Scientist: Our target is shikimate kinase from Eubacteriales, an enzyme of the pathway leading to aromatic amino acids. The site spans several helices, a strand and nearby loops.

Target sequence: MRTIFLIGFMGCGKTTVSLELGSKLKLPVIDSDQLVEEREHKKIRDIFSGSGEEYFRRAETLALKETAGKPAVVSCGGGAVLREENVEIMKREGTVIWLTATPQTILERCSKSNDRPILNGHMNVEYIEGLMRERERHYRAAADLAVETDGKTAGAIAEEIVNWVKR

Starting nanobody, numbered sequentially rather than by an antibody scheme: EVQLLESGGGEVQPGGSLRLSCAASGFTSTNPSMSWYRQAPGKQREWVSHINSDGSTYYAESVKGRFTISRDNAKNTLYLQMSSLRAEDTAVYYCARLLRKNSKPFPVWGQGTLVTVKP

The predicted pose of the binder on its target:
């Protein structure tokens, strides 16, 4: 079983789907943002404010490189696809699955959390749609499969992915 | 060496409550992400709940609203507060953490604690 990379905009359900998927496939679940925080001994927001986005993106690439060699389910940060090197790593090491959601679904899921630097307090559908539009081509270019999450449980989404990867 | 030890299991009537504990030892100075899993007799192990290093919590659909995961970092102890227990919650419950060994994923599991919900 090769590594499975979950990509998608924040609030698309990557964390819960990755946990369900890892359980079903008996694979370890890795959160790339948490790998960065462990390596840097800092929270993501403090890395951004203290060292800048470019530093964070390089740390993110290193964290993705550390997932190589042993199969896992990797939940990727929402901006991981913005660096071509990250996409190359994902495509070389495994299968890339894009979890899609409507801007309304993203807003609903994100309104229950305020710890999202890229939203920076802009909790409305138009702003979220704009950010999603900026990233859509990167998600599409990286993905081997797109899976809709709207109206589905994380377990159902994970089962759909299991069925696809085992075909 | 990280070691995990679950406790707090036992027998309970349907609708009852239990609190499971997972004592962790050998941890570094980080606040690790940790999970609860369970395995019912004759079934595959399934994910139950997860807490991230930032304190965010996640639940499988079958337990959402009934179980609460929490952590006491001062005591290096993970908890699972279970309420409104049902017969289908009968299982051995495990806590787990993913470490890295030689830069590769290395899952660590506890030995498990049995929860029996009498029909």
């Amino acid at each position: 079983m090769r590594t499975i990379f979950l990509i998608g905009f924040m609030g698309c359900g990557k964390t819960t789907v990755s946990l369900e998927l890892g359980s079903k496939l008996k694979l370890p679940v890795i959160d790339s943002d948490q790998l960065v925080e462990e390596r840097e001994h800092k929270k993501i927001r403090d890395i951004f404010s203290g060292s800048g986005e470019e530093y964070f993106r390089r740390a993110e690439t290193l964290a993705l490189k550390e997932t190589a060699g042993k199969p896992a389910v990797v939940s990727c940060g929402g901006g991981a696809v913005l660096r071509e090197e990250n996409v190359e790593i994902m495509k070389r090491e495994g299968t890339v699955i894009w979890l899609t959601a409507t801007p309304q679904t993203i807003l609903e899921r994100c309104s229950k959390s305020n710890d999202r630097p890229i939203l920076n307090g802009h909790m409305n559908v138009e702003y979220i749609e704009g950010l999603m539009r900026e990233r859509e081509r990167h998600y599409r270019a990286a993905a081997d499969l797109a899976v809709e999450t709207d109206g589905k449980t994380a377990g159902a989404i994970a089962e759909e992915i299991v069925n696809w990867v085992k075909r | 060496e990280v070691q995990l030890l679950e406790s707090g299991g036992g027998e309970v009537q349907p609708g009852g409550s239990l609190r499971l504990s997972c004592a962790a030892s050998g941890f570094t100075s980080t606040n690790p992400s940790m999970s609860w899993y369970r395995q019912a007799p004759g079934k595959q192990r399934e994910w139950v709940s997860h807490i991230n290093s930032d304190g965010s919590t996640y639940y499988a659909e079958s337990v959402k609203g009934r179980f609460t995961i929490s952590r006491d970092n001062a005591k290096n102890t993970l908890y699972l507060q279970m309420s409104s227990l049902r017969a289908e919650d009968t299982a051995v419950y495990y806590c787990a953490r993913l470490l890295r060994k030689n830069s590769k994923p290395f899952p660590v599991w506890g030995q498990g604690t049995l929860v029996t919900v009498k029909p």

Colleague: All structures and binding effects here are computed, not measured. The nanobody's CDR2 sits by target T15, L19, Q34 and E37, its CDR3 covers P28, I30 and L35, and its framework W47 rests on T16, L19 and E20.

Scientist: In CDR3, R100 lies against target L35 and forms a salt bridge with E66. How does R100E rank against our reference, the starting design?

Colleague: Below it in predicted binding. The nanobody adopts a different pose, with E100 pairing with target K14 and hydrogen bonding to the backbone of M10 and G78. Repulsion from E66 may disfavor the original arrangement.

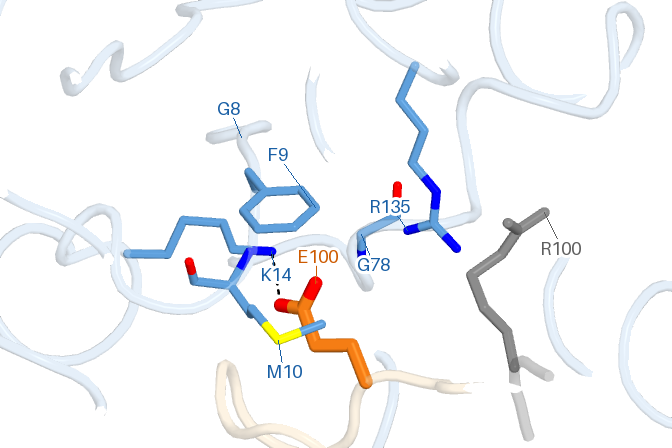
R100E near target M10, K14 and G78, with the old binder laid onto the new pose, the old side chain gray, the new one orange and target residues blue. The close-ups each come from a single predicted structure, whose polar contacts are dashed; only those that persist from model to model count as bonds in the text.

Scientist: Would R100K, at that same contact with target L35 and E66, improve our hit?

Colleague: No, it's a large predicted setback. The variant cannot be placed reliably, which suggests that positive charge alone doesn't replace arginine's reach and hydrogen bonding.

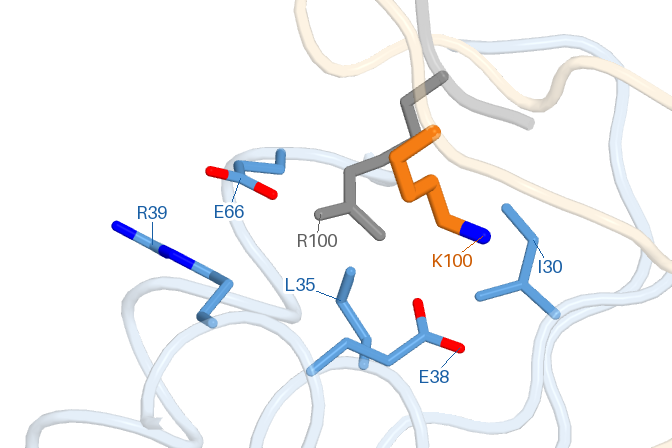
R100K with target L35, R39 and E66.

Scientist: S35 in CDR1 only grazes target L19. Would leaving out S35I mean missing a better binder?

Colleague: No, predicted binding falls steeply, and no dependable pose emerges. There may be too little room for a branched side chain.

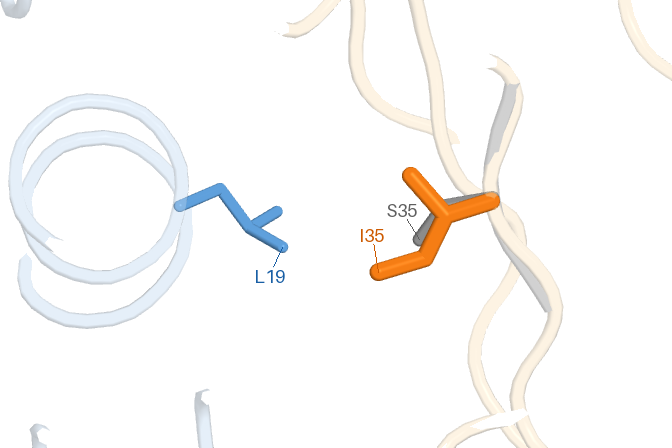
S35I near target L19, with the variant laid onto the earlier design's pose.

Scientist: S53 in CDR2 hydrogen bonds to target E37. How would you categorise S53Y?

Colleague: Affinity-enhancing in the model, so it becomes the reference. Y53 lies across target D33, Q34 and E37. That broader packing probably outweighs losing the hydrogen bond and, elsewhere, binder R100's salt bridge to E66.

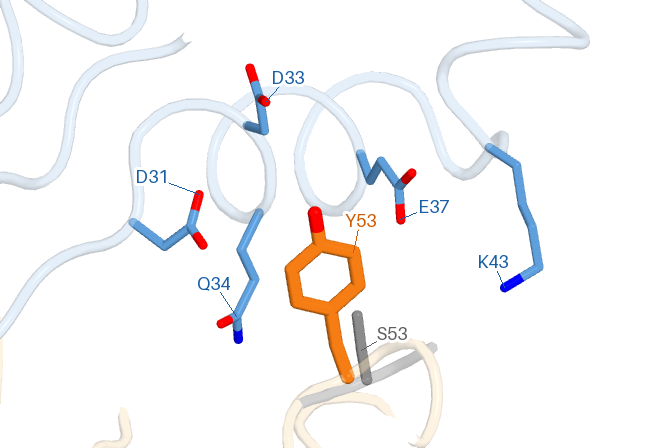
S53Y with target D33, Q34 and E37.

Scientist: H50 in CDR2 rests on target L19. Where does H50F rank?

Colleague: Below the reference, as computed. F50 touches target T15 and L19, and binder R100 regains its salt bridge. However, binder D54 and R100 approach like charges at target D115 and K70, and binder K104 loses its hydrogen bond to the A68 backbone. Those shifts may cancel the extra packing.

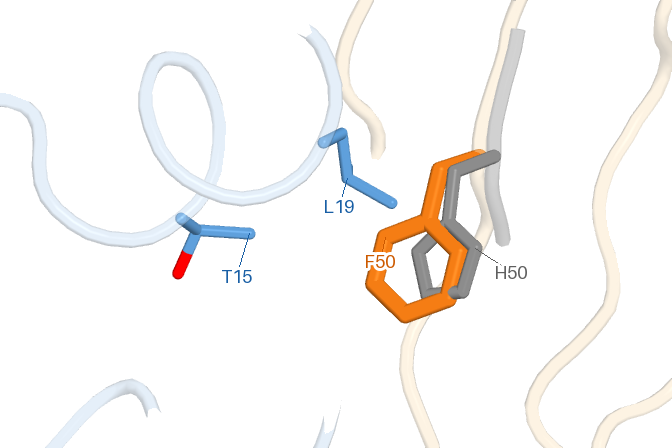
H50F with target T15 and L19.

Scientist: S33 in CDR1 hydrogen bonds to target Q34. Would switching to S33D be an improvement?

Colleague: No, a predicted setback. D33 keeps the bond and adds packing against Q34, but binder R45 and K104 lose hydrogen bonds to target S23 and A68. An added negative charge may suit this acidic region poorly.

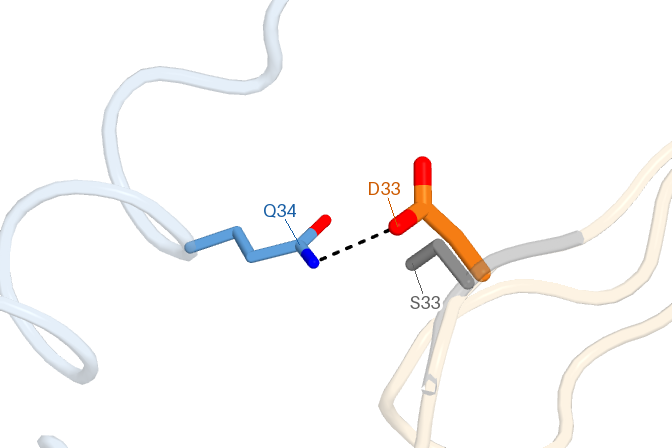
S33D with target Q34.

Scientist: Binder Y53 covers target D33, Q34 and E37. If we skip Y53F, do we miss a better binder?

Colleague: No, binding is expected to decline. F53 keeps those contacts and adds target D31. Binder S103 gains a backbone hydrogen bond to target K70, while binder R45 and K104 lose their bonds. A wholly nonpolar ring may be less comfortable among these polar residues.

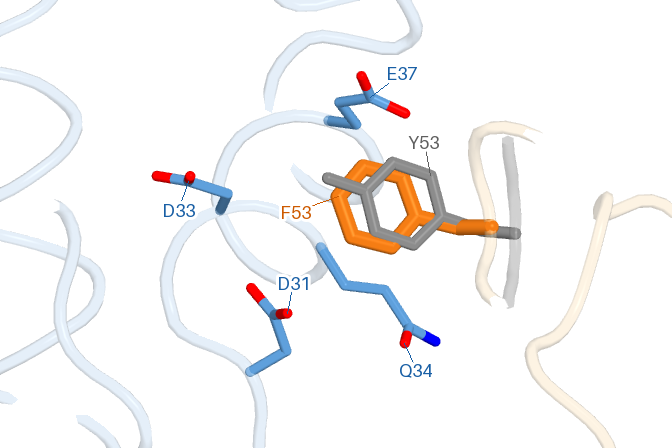
Y53F with target D31, D33, Q34 and E37.

Scientist: L98 in CDR3 contacts target I30. Does L98M enhance affinity, reduce it or neither?

Colleague: It's predicted to be about neutral, so we keep leucine. M98 contacts target P28 instead, plausibly trading one hydrophobic contact for another.

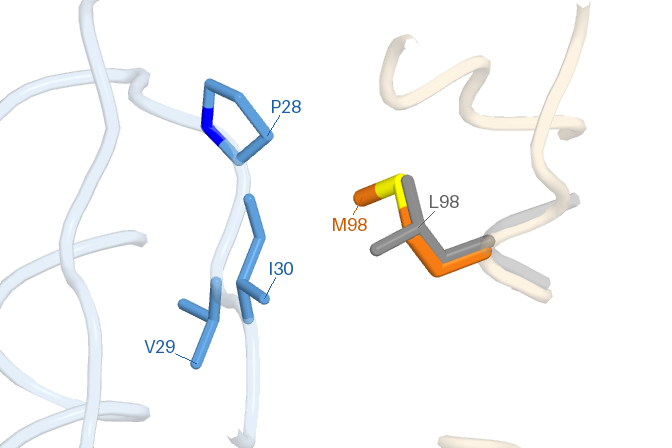
L98M with target P28, V29 and I30.

Scientist: In the reference, CDR2's N52 makes only faint contact with target D31 and Q34. How does N52K rank?

Colleague: Above the reference in predicted binding, and it takes over, carrying Y53 along. K52 forms a salt bridge with target D31 and a hydrogen bond to T15, and binder R100 pairs with E66 again. Lysine's length and charge seem to suit this spot.

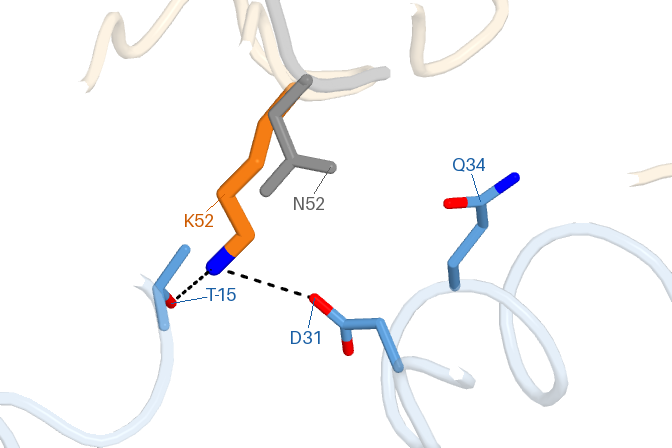
N52K with target T15, D31 and Q34.

Scientist: Binder Y53 still lies on target D33, Q34 and E37. Would Y53H improve our hit?

Colleague: Yes, a predicted improvement, so the reference now has K52 and H53. H53 presses against target Q34 and hydrogen bonds to E37, apparently combining a ring's packing with the polar contact serine offers.

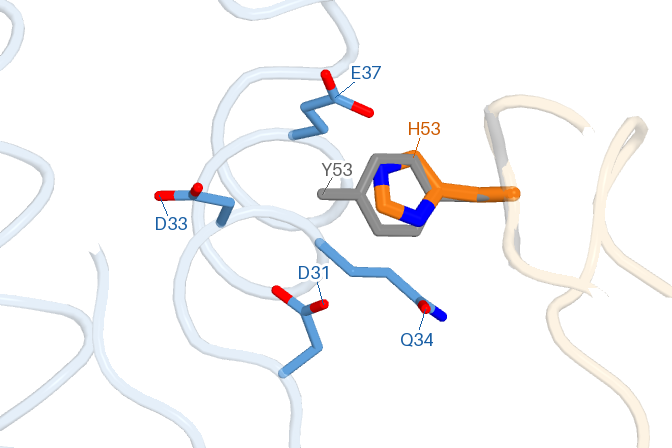
Y53H with target D33, Q34 and E37.

Scientist: Back to binder H50, against target L19. Would omitting H50Q cost us a better binder?

Colleague: No, modelled binding drops sharply. Q50 still touches L19, so the contacts don't explain it. Given the phenylalanine result, histidine's shape and polarity may both matter.

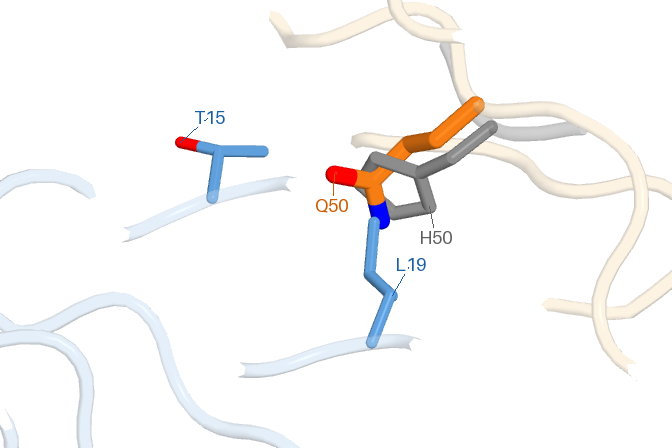
H50Q with target T15 and L19.

Scientist: S103 in CDR3 touches target E66, and its backbone hydrogen bonds to K70. Which category fits S103Y?

Colleague: Affinity-reducing, by prediction. Y103 still meets E66, but the K70 bond disappears, and binder P105 comes off target I30. The bulky ring probably displaces the loop.

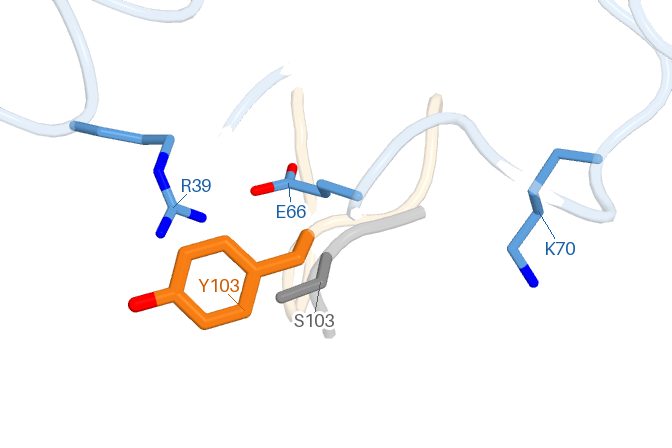
S103Y with target R39, E66 and K70.

Scientist: Binder L98 now contacts both target P28 and I30. Where would you place L98F?

Colleague: Far below the reference in computed binding. F98 contacts P28 and V29, leaving I30. Methionine also gives up I30 without a clear penalty, so the ring's rigid bulk is the likelier problem.

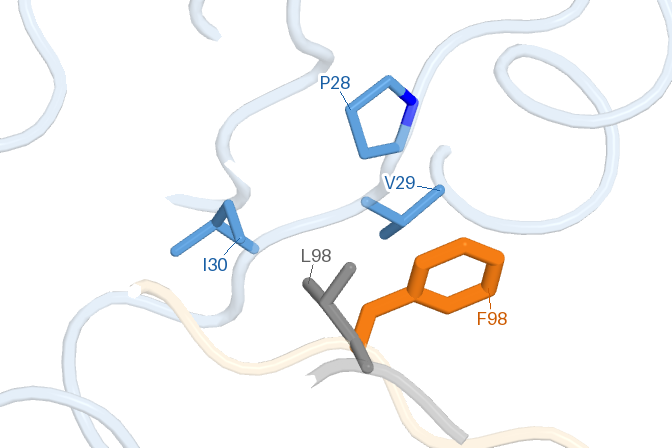
L98F with target P28, V29 and I30.

Scientist: Binder K52 hydrogen bonds to target T15, packs against it and pairs with D31. Is swapping to K52Q an improvement?

Colleague: No, a major predicted setback. Q52 hydrogen bonds to D31, but the salt bridge and T15 contacts go, as do the backbone bonds of binder R45 and S103. A neutral amide seems a poor substitute for the charge.

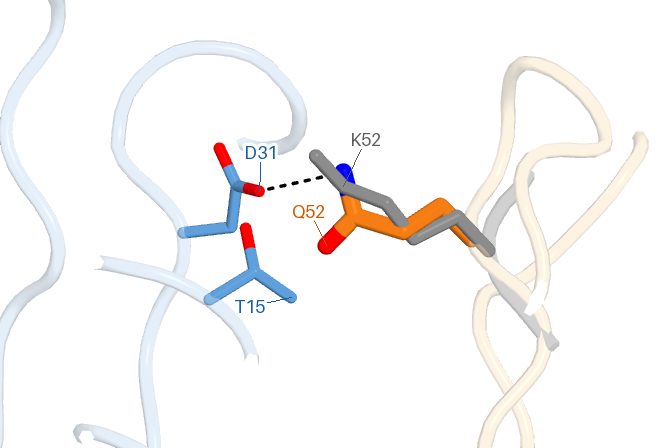
K52Q with target T15 and D31.

Scientist: K52N replaces that same partner of target T15 and D31 with the starting residue. Would dropping it mean missing a better binder?

Colleague: No, expected binding is much weaker. N52 hardly reaches target T15, D31 or Q34. That suggests lysine's reach and charge still matter with H53 alongside.

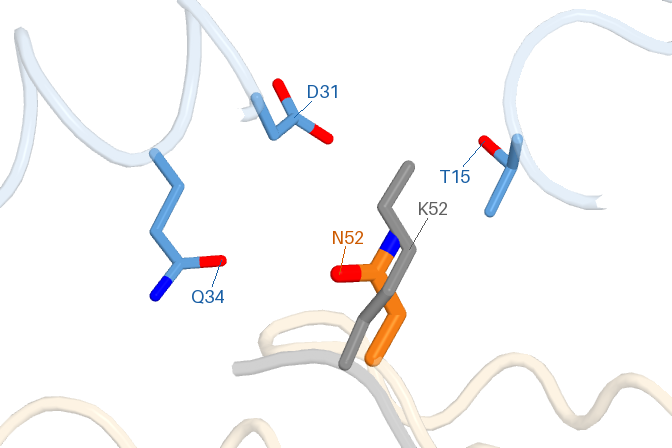
K52N with target T15, D31 and Q34.

Scientist: Binder S103 has its contact with target E66 and its backbone bond to K70. How do you classify the S103P mutation?

Colleague: Strongly affinity-reducing in the model. P103 merely brushes E66 and loses the K70 bond. Despite new contacts elsewhere, binder L98 and P105 both leave target P28. Proline restricts the backbone and lacks an amide hydrogen, so it likely reshapes the loop.

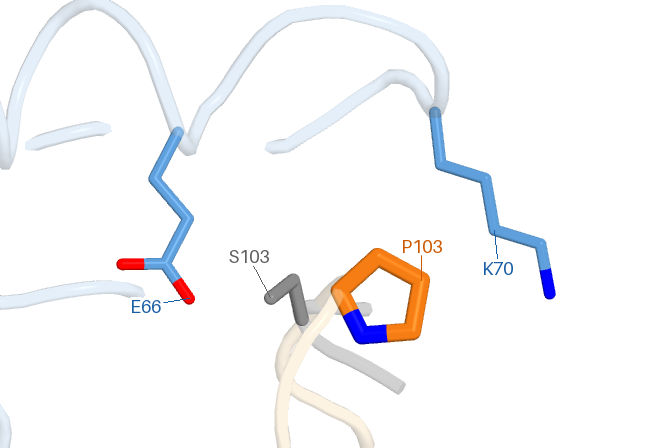
S103P with target E66 and K70.

Scientist: Which variant ranks highest overall?

Colleague: The one with N52K and S53H relative to the start. Its predicted binding is far better than the starting design's, and its interface is modelled with confidence.

Its sequence: EVQLLESGGGEVQPGGSLRLSCAASGFTSTNPSMSWYRQAPGKQREWVSHIKHDGSTYYAESVKGRFTISRDNAKNTLYLQMSSLRAEDTAVYYCARLLRKNSKPFPVWGQGTLVTVKP

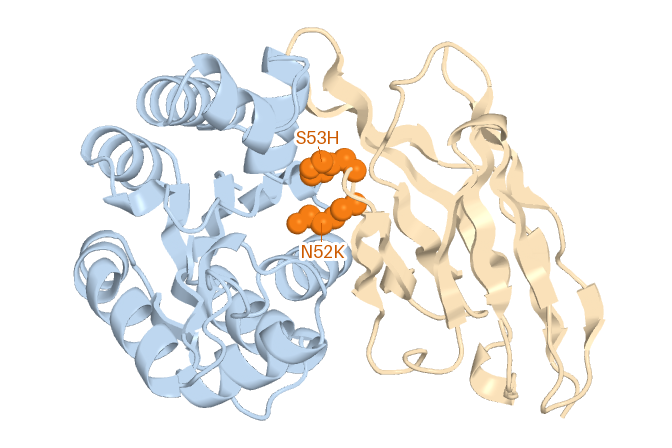
The final complex, with the target pale blue, the binder pale orange and the N52K and S53H side chains as orange spheres.

Scientist: What does this target want from a binder?

Colleague: The predictions favor a CDR2 that complements the acidic patch: lysine at 52 to reach target D31 and T15, and a polar ring at 53, preferably histidine, against Q34 and E37. They also favor histidine at 50 on target L19. In CDR3, they prefer leucine or methionine at 98 by target P28 and I30, arginine at 100 by L35 and E66, and a small serine at 103, whose backbone bonds to K70. Binder W47, Y58 and P105 add packing, though no variant tests them.

They argue against neutral amides at binder position 52, phenylalanine or glutamine at 50, and lysine or glutamate at 100. They also disfavor aspartate at 33, extra bulk at 35, aromatic rings at 98 or 103, and proline at 103.